The target is an allophanate hydrolase-related protein from Actinomycetes, possibly a single domain of it. The site spans its N-terminal stretch, a charged turn, a central helix with the proline-rich loop that follows, and the C-terminal helix.

Target sequence: MGVFTQRGSSPVPPFASVTDATFLGPVRTAPRYRFWSFRDEFPGLEAVDADGWSVPGELYAVSYVVLRDRLLPLEPPELELSVIELADGSGSLSMRVRANVLAGAVEIRHPDGWLGHLAARNGS

The binder is an antibody Fv, which starts as: VH: EVQLVESGGGVVQPGGSLRLSCAASGFTFSYYNMSWIRQAPGKGLEWVSGINWRGNITYYRDSVKGRFTISRDNSRKTLYLQMNSLRAEDTAVYYCARVVSGWMSSGRFSYWGQGTTVTVSS VL: DIVMTQTPLSLPVTPGEPASISCRSNQDLSNSLNGLGVEWYLQKPGQSPRLLIYKVFIRASGVPDRFSGSGAGTDFTLRISRVEAEDVGVYYCMQSDFGLFTFGQGTKVDIK

Predicted starting complex, target first:
């Protein structure tokens, strides 16, 4: 199954396998999402009908065991697992914001997504 | 102000037990995963155990698995480490640390307590 | 299991000089789900550890720009462009893997 995330590895060959996952390449969401930082600790996607954009990220194929045992157990209470739409119209699993959690969150507008946001906040 | 204050350390014989506590304040405790990290005298940092924000998923380094139990009480904003069958090699300062969550998280251990000392000696 | 090996273990420095600390993983981290999960911590004498660098190269809030991180795969480096007296202490690299964490042995930085 595919998960959309912000791994951000340095140069990785397209066919390199990670332990318990296969890197499928850089991707973007459909232009129907906003992207939020929670205390600059983690980001989350918000599905929207208007004023969305195509958020950059990385796609991985993982087993159900990896998702259950390594990815989900430490996810924060503000996020939930959901199916999101990628730019090519296919679906992927990712973490979306829950209802009514955006008070105090800061919208990420950096064109390079999460790592761009973090680098710009700390580099200044 | 985020504060983490460890307590419950002491001197104990090999095979004995201790229970460490970490009192949290200045943040919403139930939103954060937590860890215990220890440092033997004159030695480096060693991660010991972690627990998720609900308290239902726990992790241990192999050398303490089966002897140590991490737990939390979110209503009391307190993290615990029950240490049984203690060995001389468990002698260390034990730090409580707040853990940043998630697949896409930033740095993991931005807030640490001041530590509590556990000495296992005959 | 991932093992992080630091070199050198002891690093005497003169204030104003650059310093460099290496951290090597026994596994290629570029193929990991958390391949940028390398972090650097400083423990000053008598203090708890402090986060300096995360995601290999991102400085934590309040960390001076004389600190920088780099690396990929198995080899990671912390650089201090001009060491100051307040930089003495023990530096640790750390690898995070969702729920499990591994520190290097530490590098003690001292004034000559």
């Amino acid at each position: 199954m595919g998960v959309f995330t912000q791994r951000g590895s340095s140069p990785v060959p397209p066919f390199a396998s990670v332990t318990d996952a296969t890197f499928l390449g850089p991707v973007r969401t459909a232009p129907r999402y906003r992207f939020w930082s929670f205390r600059d600790e983690f980001p989350g996607l918000e599905a929207v009908d208007a004023d969305g954009w195509s958020v950059p990220g990385e796609l991985y194929a993982v087993s159900y065991v990896v998702l259950r045992d390594r990815l989900l157990p430490l996810e924060p209470p503000e996020l939930e697992l959901s199916v999101i739409e990628l730019a090519d119209g296919s679906g992927s699993l990712s973490m979306r914001v829950r209802a009514n959690v955006l008070a105090g969150a800061v919208e990420i507008r950096h064109p390079d997504g999460w790592l761009g946001h973090l680098a710009a906040r700390n580099g200044s | 102000e985020v504060q983490l204050v460890e307590s419950g350390g002491g001197v104990v014989q090999p095979g004995g037990s201790l229970r460490l506590s970490c009192a949290a304040s200045g943040f919403t405790f139930s939103y954060y995963n937590m860890s215990w990290i220890r440092q033997a005298p004159g030695k480096g940092l060693e991660w010991v155990s972690g627990i998720n924000w609900r308290g239902n998923i726990t992790y241990y380094r192999d050398s303490v698995k089966g002897r140590f139990t991490i737990s939390r009480d979110n209503s009391r904003k307190t993290l615990y480490l029950q240490m049984n069958s203690l060995r001389a090699e468990d002698t260390a300062v034990y730090y409580c640390a707040r853990v940043v969550s998630g697949w896409m998280s930033s740095g993991r251990f931005s807030y640490w307590g001041q530590g509590t000392t556990v000495t296992v000696s005959s | 299991d991932i093992v992080m090996t630091q070199t050198p273990l002891s690093l005497p420095v003169t204030p104003g000089e650059p310093a460099s600390i290496s951290c090597r993983s026994n596994q290629d981290l570029s193929n990991s789900l958390n391949g940028l999960g390398v972090e650097w911590y400083l423990q000053k004498p008598g203090q708890s550890p402090r986060l300096l660098i995360y995601k290999v190269f991102i400085r934590a809030s309040g960390v001076p720009d004389r600190f920088s991180g780099s690396g990929a795969g198995t080899d990671f480096t912390l650089r201090i462009s001009r060491v100051e007296a307040e930089d003495v202490g023990v530096y640790y690299c750390m690898q995070s893997d969702f729920g499990l964490f591994t520190f290097g042995q530490g590098t003690k930085v001292d004034i000559k």

All structures and outcomes here are predicted by computation, and none has been measured. Numbering is sequential along each chain. Binder residues carry VH or VL, and residues with no chain label belong to the target. Each step is compared with the working design, the best so far.

## Step 1: VL Ser30 and VL Ile58

VL Ser30 in CDR-L1 hydrogen-bonds through its backbone to Ser9, and VL Ile58 in CDR-L2 rests on Leu118. What happens with VL Ser30 to Pro and VL Ile58 to Val?

The pair is inferior by the score and is dropped. The binder shifts, the proline only grazes Val18, and the valine hardly reaches Leu118. Proline has no backbone NH and valine is shorter than isoleucine, so either could be responsible.

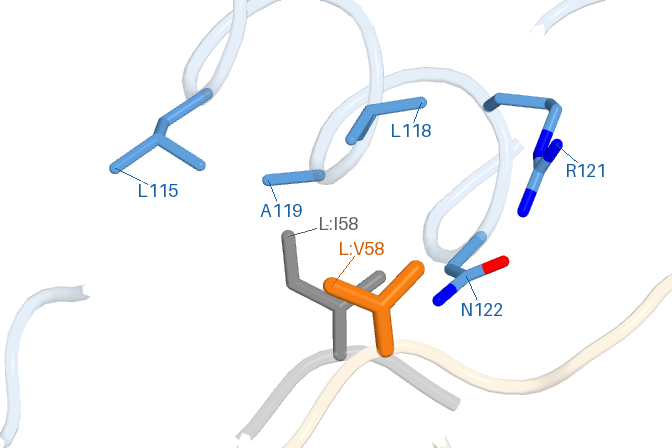
VL Ile58 to Val near Leu115, Leu118 and Asn122, with the old side chain gray, the new one orange and target residues blue. Here and below, any dashes link polar atoms that lie close in one sampled model; the text counts only contacts that most of the models share.

## Step 2: VH Tyr31

In CDR-H1, VH Tyr31 lies against Pro77 and Glu78. Does its hydroxyl matter, as tested by VH Tyr31 to Phe?

By the score the two are comparable, so tyrosine stays. Phenylalanine touches the same residues despite a shift in pose, suggesting that the ring makes the contact.

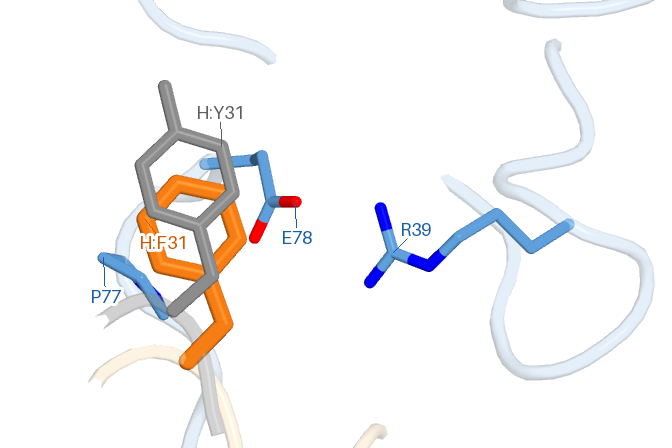
VH Tyr31 to Phe beside Arg39, Pro77 and Glu78.

## Step 3: VL Ser30 and VL Asp97

VL Ser30 has its backbone bond to Ser9, while VL Asp97 in CDR-L3 forms a salt bridge with Arg70. How do VL Ser30 to Asp and VL Asp97 to Gly fare?

They give a design inferior by the score, and neither is kept. Both contacts vanish, the binder moves, and VL Phe98 leaves Leu71. Losing the charge pair is a plausible cost, though it cannot be separated from the CDR-L1 change.

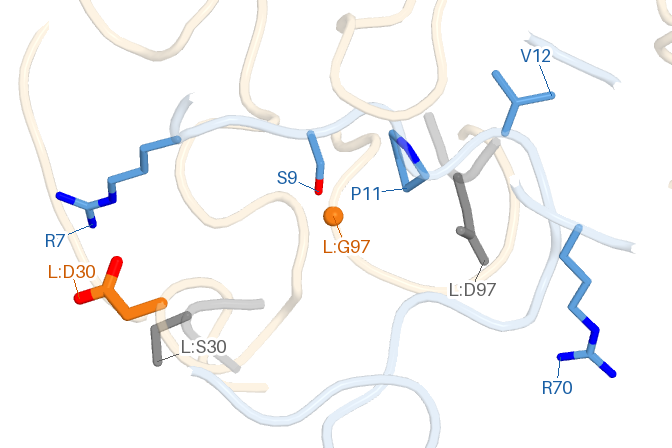
VL Ser30 to Asp and VL Asp97 to Gly, with Arg7, Ser9 and Arg70.

## Step 4: VL Asn31

VL Asn31 in CDR-L1 only brushes Val12. What does VL Asn31 to Leu do?

This mutation is superior by the score and enters the working design. The new contacts are hydrogen bonds from the leucine's backbone to Thr19. Its side chain may therefore act indirectly, favoring a loop shape that brings the main chains together.

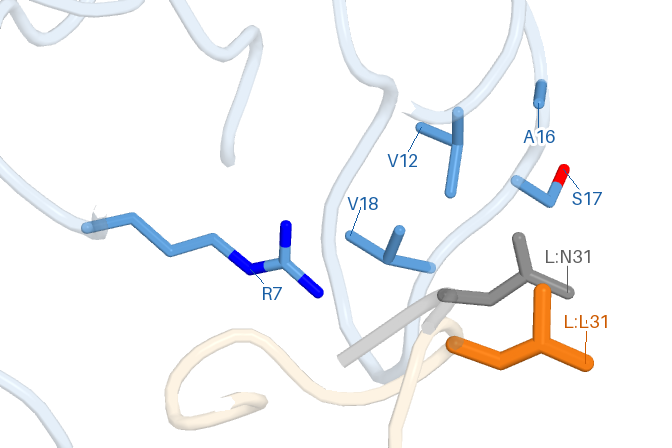
VL Asn31 to Leu near Val12, Ala16, Ser17 and Val18.

## Step 5: VL Phe98 and VL Gly99

In CDR-L3, VL Phe98 covers Arg70, Leu71 and Leu74 on the central helix, and VL Gly99 grazes Leu74. What follows from VL Phe98 to Asp with VL Gly99 to Ser?

The result is inferior by the score and is set aside. Aspartate gains a salt bridge to Arg70 but gives up the leucines, and serine finds no stable partner. An exposed charge pair probably cannot replace that nonpolar packing, although losing glycine's flexibility may also count.

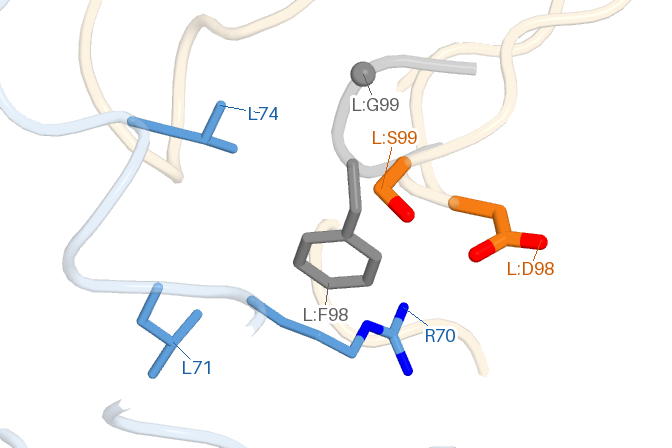
VL Phe98 to Asp and VL Gly99 to Ser, facing Arg70, Leu71 and Leu74.

## Step 6: VL Leu31

VL Leu31 bonds to Thr19 through its backbone. Is the side chain needed, or will VL Leu31 to Gly serve?

Glycine is inferior by the score, so leucine remains. The Thr19 bonds disappear, as do backbone bonds from VL Ser30 and VL Ser32 to Arg7. In this version of the binder, added flexibility seems to unsettle CDR-L1.

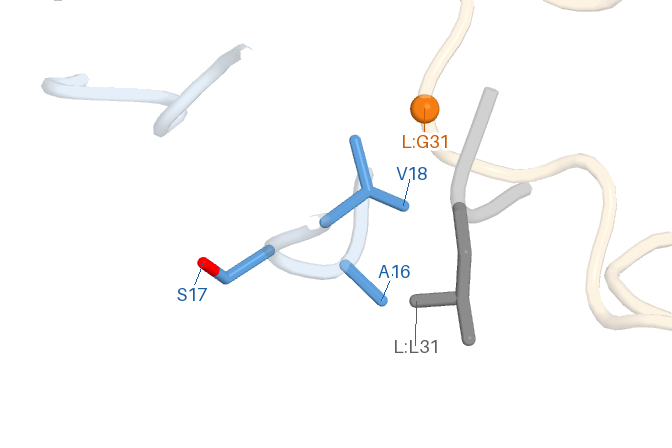
VL Leu31 to Gly beside Ala16, Ser17 and Val18.

## Step 7: VH Tyr32 and VL Ile58

VH Tyr32 in CDR-H1 hydrogen-bonds to Arg39 and Glu41 and leans on the latter. VL Ile58 sits on Leu118 and Ala119. What comes of VH Tyr32 to Leu and VL Ile58 to His?

By the score this pair is far inferior, and it is discarded. Both new residues make only marginal contact, the pose shifts, and CDR-H3 loses hydrogen bonds to the backbones of Asp40 and Glu41. Disturbing two separate patches at once may explain the size of the loss, but neither mutation can be singled out.

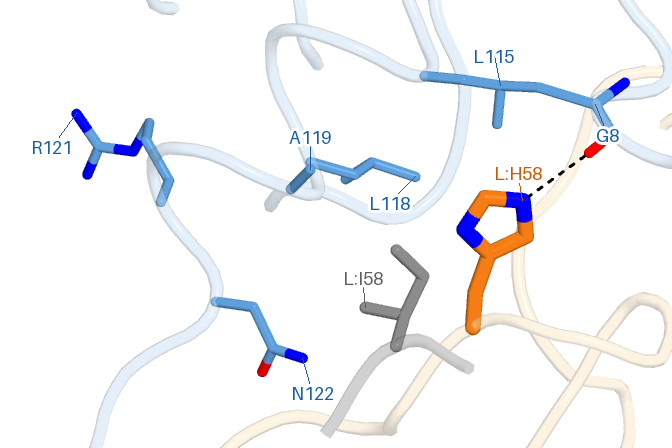
VL Ile58 to His near Gly8, Leu115, Leu118 and Ala119.

## Step 8: VH Ile57 and VH Ser101

VH Ile57 in CDR-H2 touches Pro73, and VH Ser101 in CDR-H3 touches Pro76. How does the interface take the larger side chains of VH Ile57 to Trp and VH Ser101 to Leu?

The design comes out inferior by the score and goes no further. Tryptophan adds contact with Asp69 and leucine with Leu74, yet VL Leu31 loses a bond to Thr19. The local contacts do not explain the result, and evidently touching more of the target is not enough.

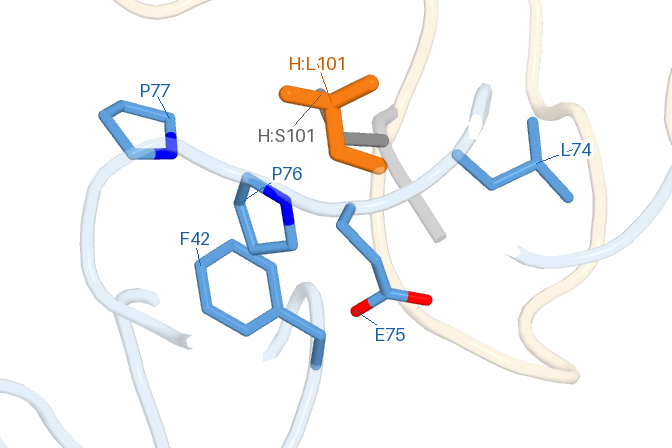
VH Ser101 to Leu beside Leu74, Glu75 and Pro76.

## Step 9: VH Arg108

VH Arg108 in CDR-H3 hydrogen-bonds to the backbone of Asp40. What is the effect of VH Arg108 to Tyr?

Tyrosine proves superior by the score and is carried forward. It scarcely touches Glu41, but the binder resettles. VH Asn33 and VH Ser101 now bond to the backbone of Leu74, and VH Trp103 gains Phe4 while leaving Leu71. VH Gly102 loses its own bond to Leu74. Any benefit probably comes from this reseating of CDR-H3.

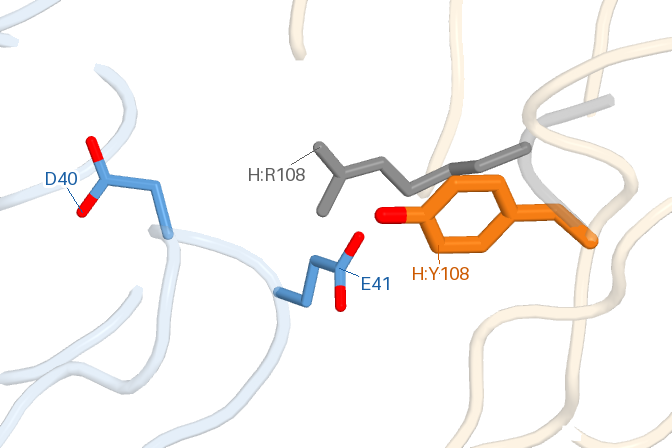
VH Arg108 to Tyr near Asp40 and Glu41.

## Step 10: VH Asn33 and VL Gly35

VH Asn33 in CDR-H1 bonds to the backbone of Leu74, whereas VL Gly35 in CDR-L1 has no lasting contact. Where do VH Asn33 to Met and VL Gly35 to Ser lead?

Together they are superior by the score, and both join the working design. Methionine gives up the bond, serine makes one to the backbone of Arg7, and VH Trp103 reaches Trp114. A better-supported CDR-L1 and fuller CDR-H3 packing could both contribute, so the credit stays with the pair.

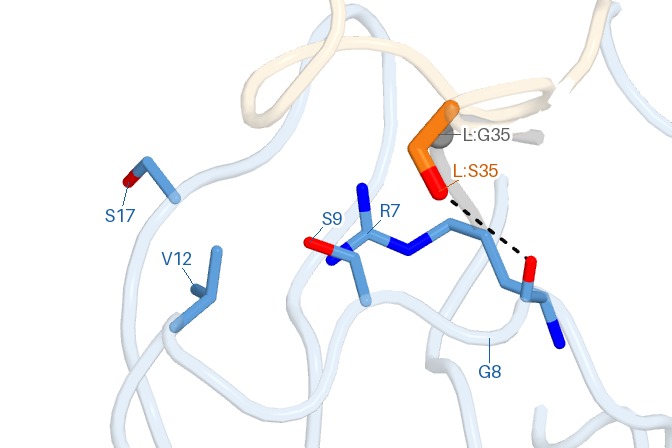
VL Gly35 to Ser beside Arg7, Gly8 and Ser9.

## Step 11: VL Phe57

The backbone of VL Phe57 in CDR-L2 bonds to Asn122. Does adding a hydroxyl, with VL Phe57 to Tyr, change anything?

The score is essentially level, and phenylalanine stays. Tyrosine only skims Leu115 and Asn122, which suggests that this backbone bond contributes little.

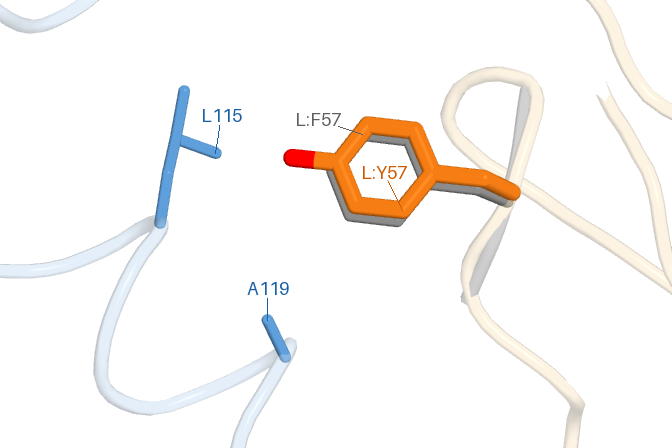
VL Phe57 to Tyr near Leu115 and Ala119.

## Step 12: VH Met104

VH Met104 in CDR-H3 nestles among Val3, Thr5, Leu71 and Met95, with its backbone bonded to Glu75. How does VH Met104 to Leu compare?

It is equivalent by the score and is not adopted. Leucine keeps all these contacts and also presses on Glu75. The pocket appears to accept either nonpolar side chain of this size.

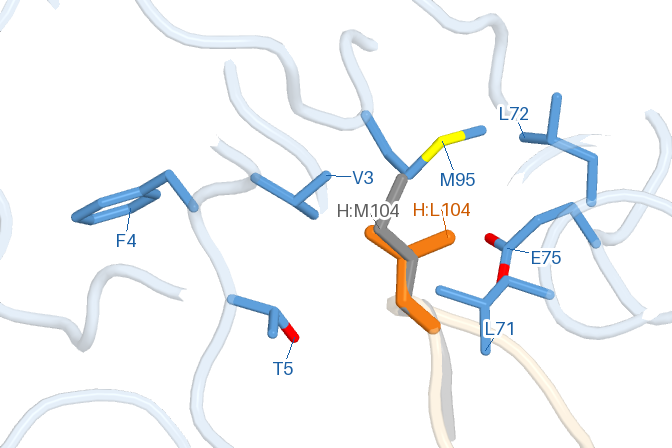
VH Met104 to Leu among Val3, Thr5, Leu71, Glu75 and Met95.

## Step 13: VL Leu31

VL Leu31 still bonds to Thr19, but the working design has changed since step 6. What does VL Leu31 to Gly do now?

This time the score is about the same, and leucine is retained. The Thr19 bonds again go, along with the bond from VL Ser32 to Arg7, but VL Leu33 picks up Tyr60 and Leu71. That packing, or support from the intervening mutations, may compensate. A mutation's effect depends on its background.

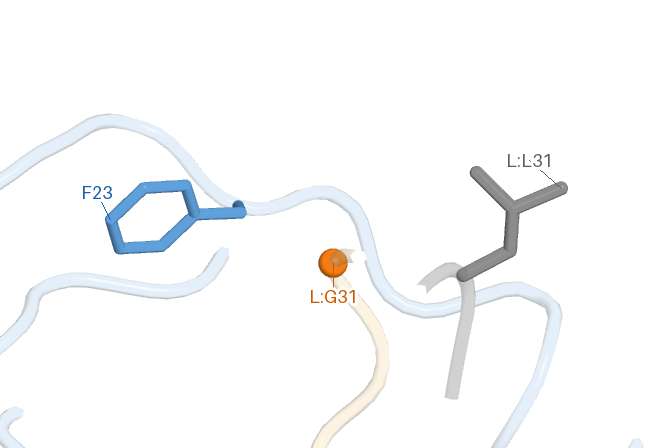
VL Leu31 to Gly near Phe23, with the old binder laid onto the new pose.

## Step 14: VH Tyr32

VH Tyr32 hydrogen-bonds to both Arg39 and Glu41. What happens when VH Tyr32 to Glu puts a charge there?

The variant is comparable by the score, so tyrosine stays. Glutamate forms a salt bridge with Arg39 but also lies near the like-charged Glu41. Attraction and repulsion may cancel, or the position may simply matter little in this design.

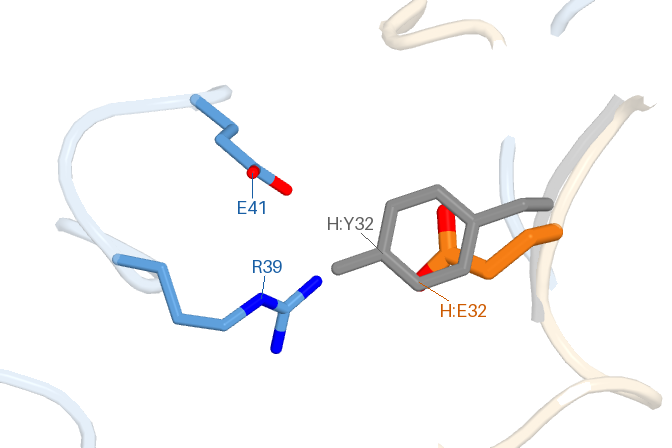
VH Tyr32 to Glu with Arg39 and Glu41.

## Step 15: VL Ser35

VL Ser35 bonds to the backbone of Arg7. How does the longer, acidic side chain of VL Ser35 to Glu fare?

The score hardly moves, and serine remains. Glutamate lies along Arg7, forms a salt bridge with it and bonds to Ser10. These presumably exposed contacts may only just repay the cost of shedding water and fixing a flexible side chain.

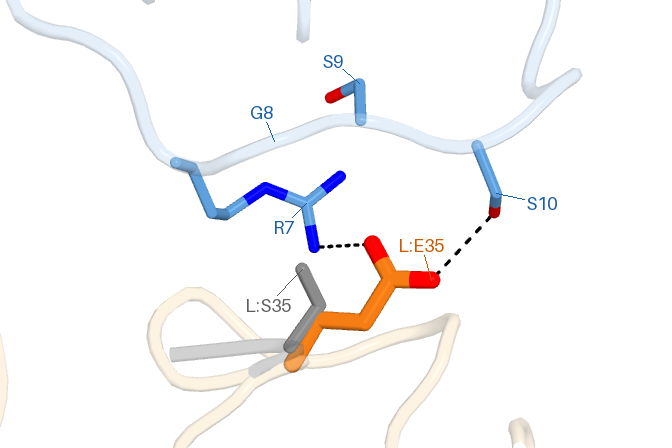
VL Ser35 to Glu beside Arg7, Gly8, Ser9 and Ser10.

## Step 16: VH Tyr32 and VH Met104

VH Tyr32 engages Arg39 and Glu41, and VH Met104 fills the pocket by Val3, Leu71 and Met95. What results from VH Tyr32 to Ser with VH Met104 to Leu?

The pair ties with the working design by the score and is not taken up. Leucine packs as in step 12, while serine has no consistent contact. Since leucine alone is neutral, the tyrosine's bonds appear dispensable here, which cautions against blaming their loss alone for step 7.

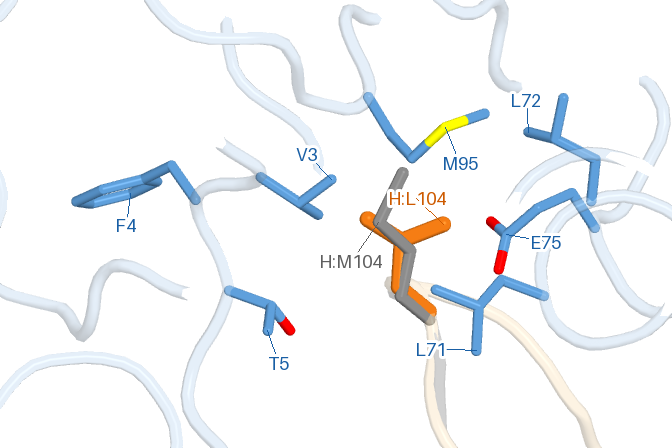
VH Met104 to Leu among Val3, Thr5, Leu71 and Met95.

## Step 17: VL Ser35

VL Ser35 offers its hydroxyl to the backbone of Arg7. Does the extra methyl of VL Ser35 to Thr make a difference?

By the score there is little to choose between them, and serine is kept. Threonine bonds to Ser9 instead. With serine, glutamate and threonine all comparable, this loop seems to accept several polar partners.

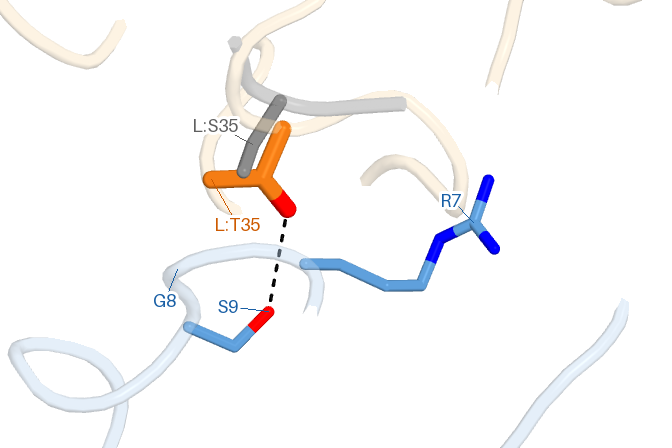
VL Ser35 to Thr beside Arg7, Gly8 and Ser9.

## What the target wants

The best design is the one from step 10, carrying VL Asn31 to Leu, VH Arg108 to Tyr, VH Asn33 to Met and VL Gly35 to Ser. It is far superior to the start by the score, and its interface is predicted with confidence.

Final sequences: VH: EVQLVESGGGVVQPGGSLRLSCAASGFTFSYYMMSWIRQAPGKGLEWVSGINWRGNITYYRDSVKGRFTISRDNSRKTLYLQMNSLRAEDTAVYYCARVVSGWMSSGYFSYWGQGTTVTVSS VL: DIVMTQTPLSLPVTPGEPASISCRSNQDLSLSLNSLGVEWYLQKPGQSPRLLIYKVFIRASGVPDRFSGSGAGTDFTLRISRVEAEDVGVYYCMQSDFGLFTFGQGTKVDIK

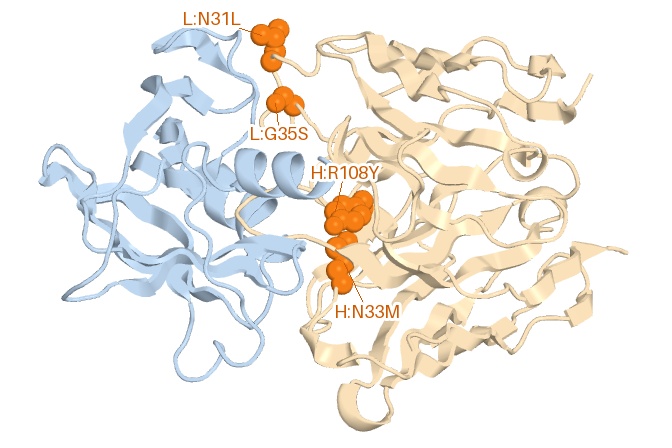
The whole final complex, target pale blue and binder pale orange, with side chains that differ from the start as orange spheres.

The predictions favor a nonpolar core supplied by CDR-H3. VH Trp103, never mutated here, packs among Phe4, Phe35, Pro43, Leu45, Met95 and Trp114, and VH position 104 takes methionine or leucine. Behind it, tyrosine is preferred to arginine at VH position 108, apparently for how it seats the loop.

On the central helix, the favored arrangement is an acid at VL Asp97 facing Arg70 and an aromatic ring at VL Phe98 covering Leu71 and Leu74. VL Ile58 covers Leu118 on the C-terminal helix. Replacements at these positions all fare worse, though always alongside a second mutation.

Along the N-terminal stretch, the models favor backbone hydrogen bonds from CDR-L1, with leucine at VL position 31 and a polar residue at VL position 35, whose gain comes paired with VH Met33. VH positions 31 and 32 are forgiving in several variants, with either ring serving at the first and glutamate or serine tolerated at the second.

The predictions argue against trading nonpolar packing for charge, adding bulk at VH positions 57 and 101 together, or expecting an extra salt bridge at the rim to improve binding by itself.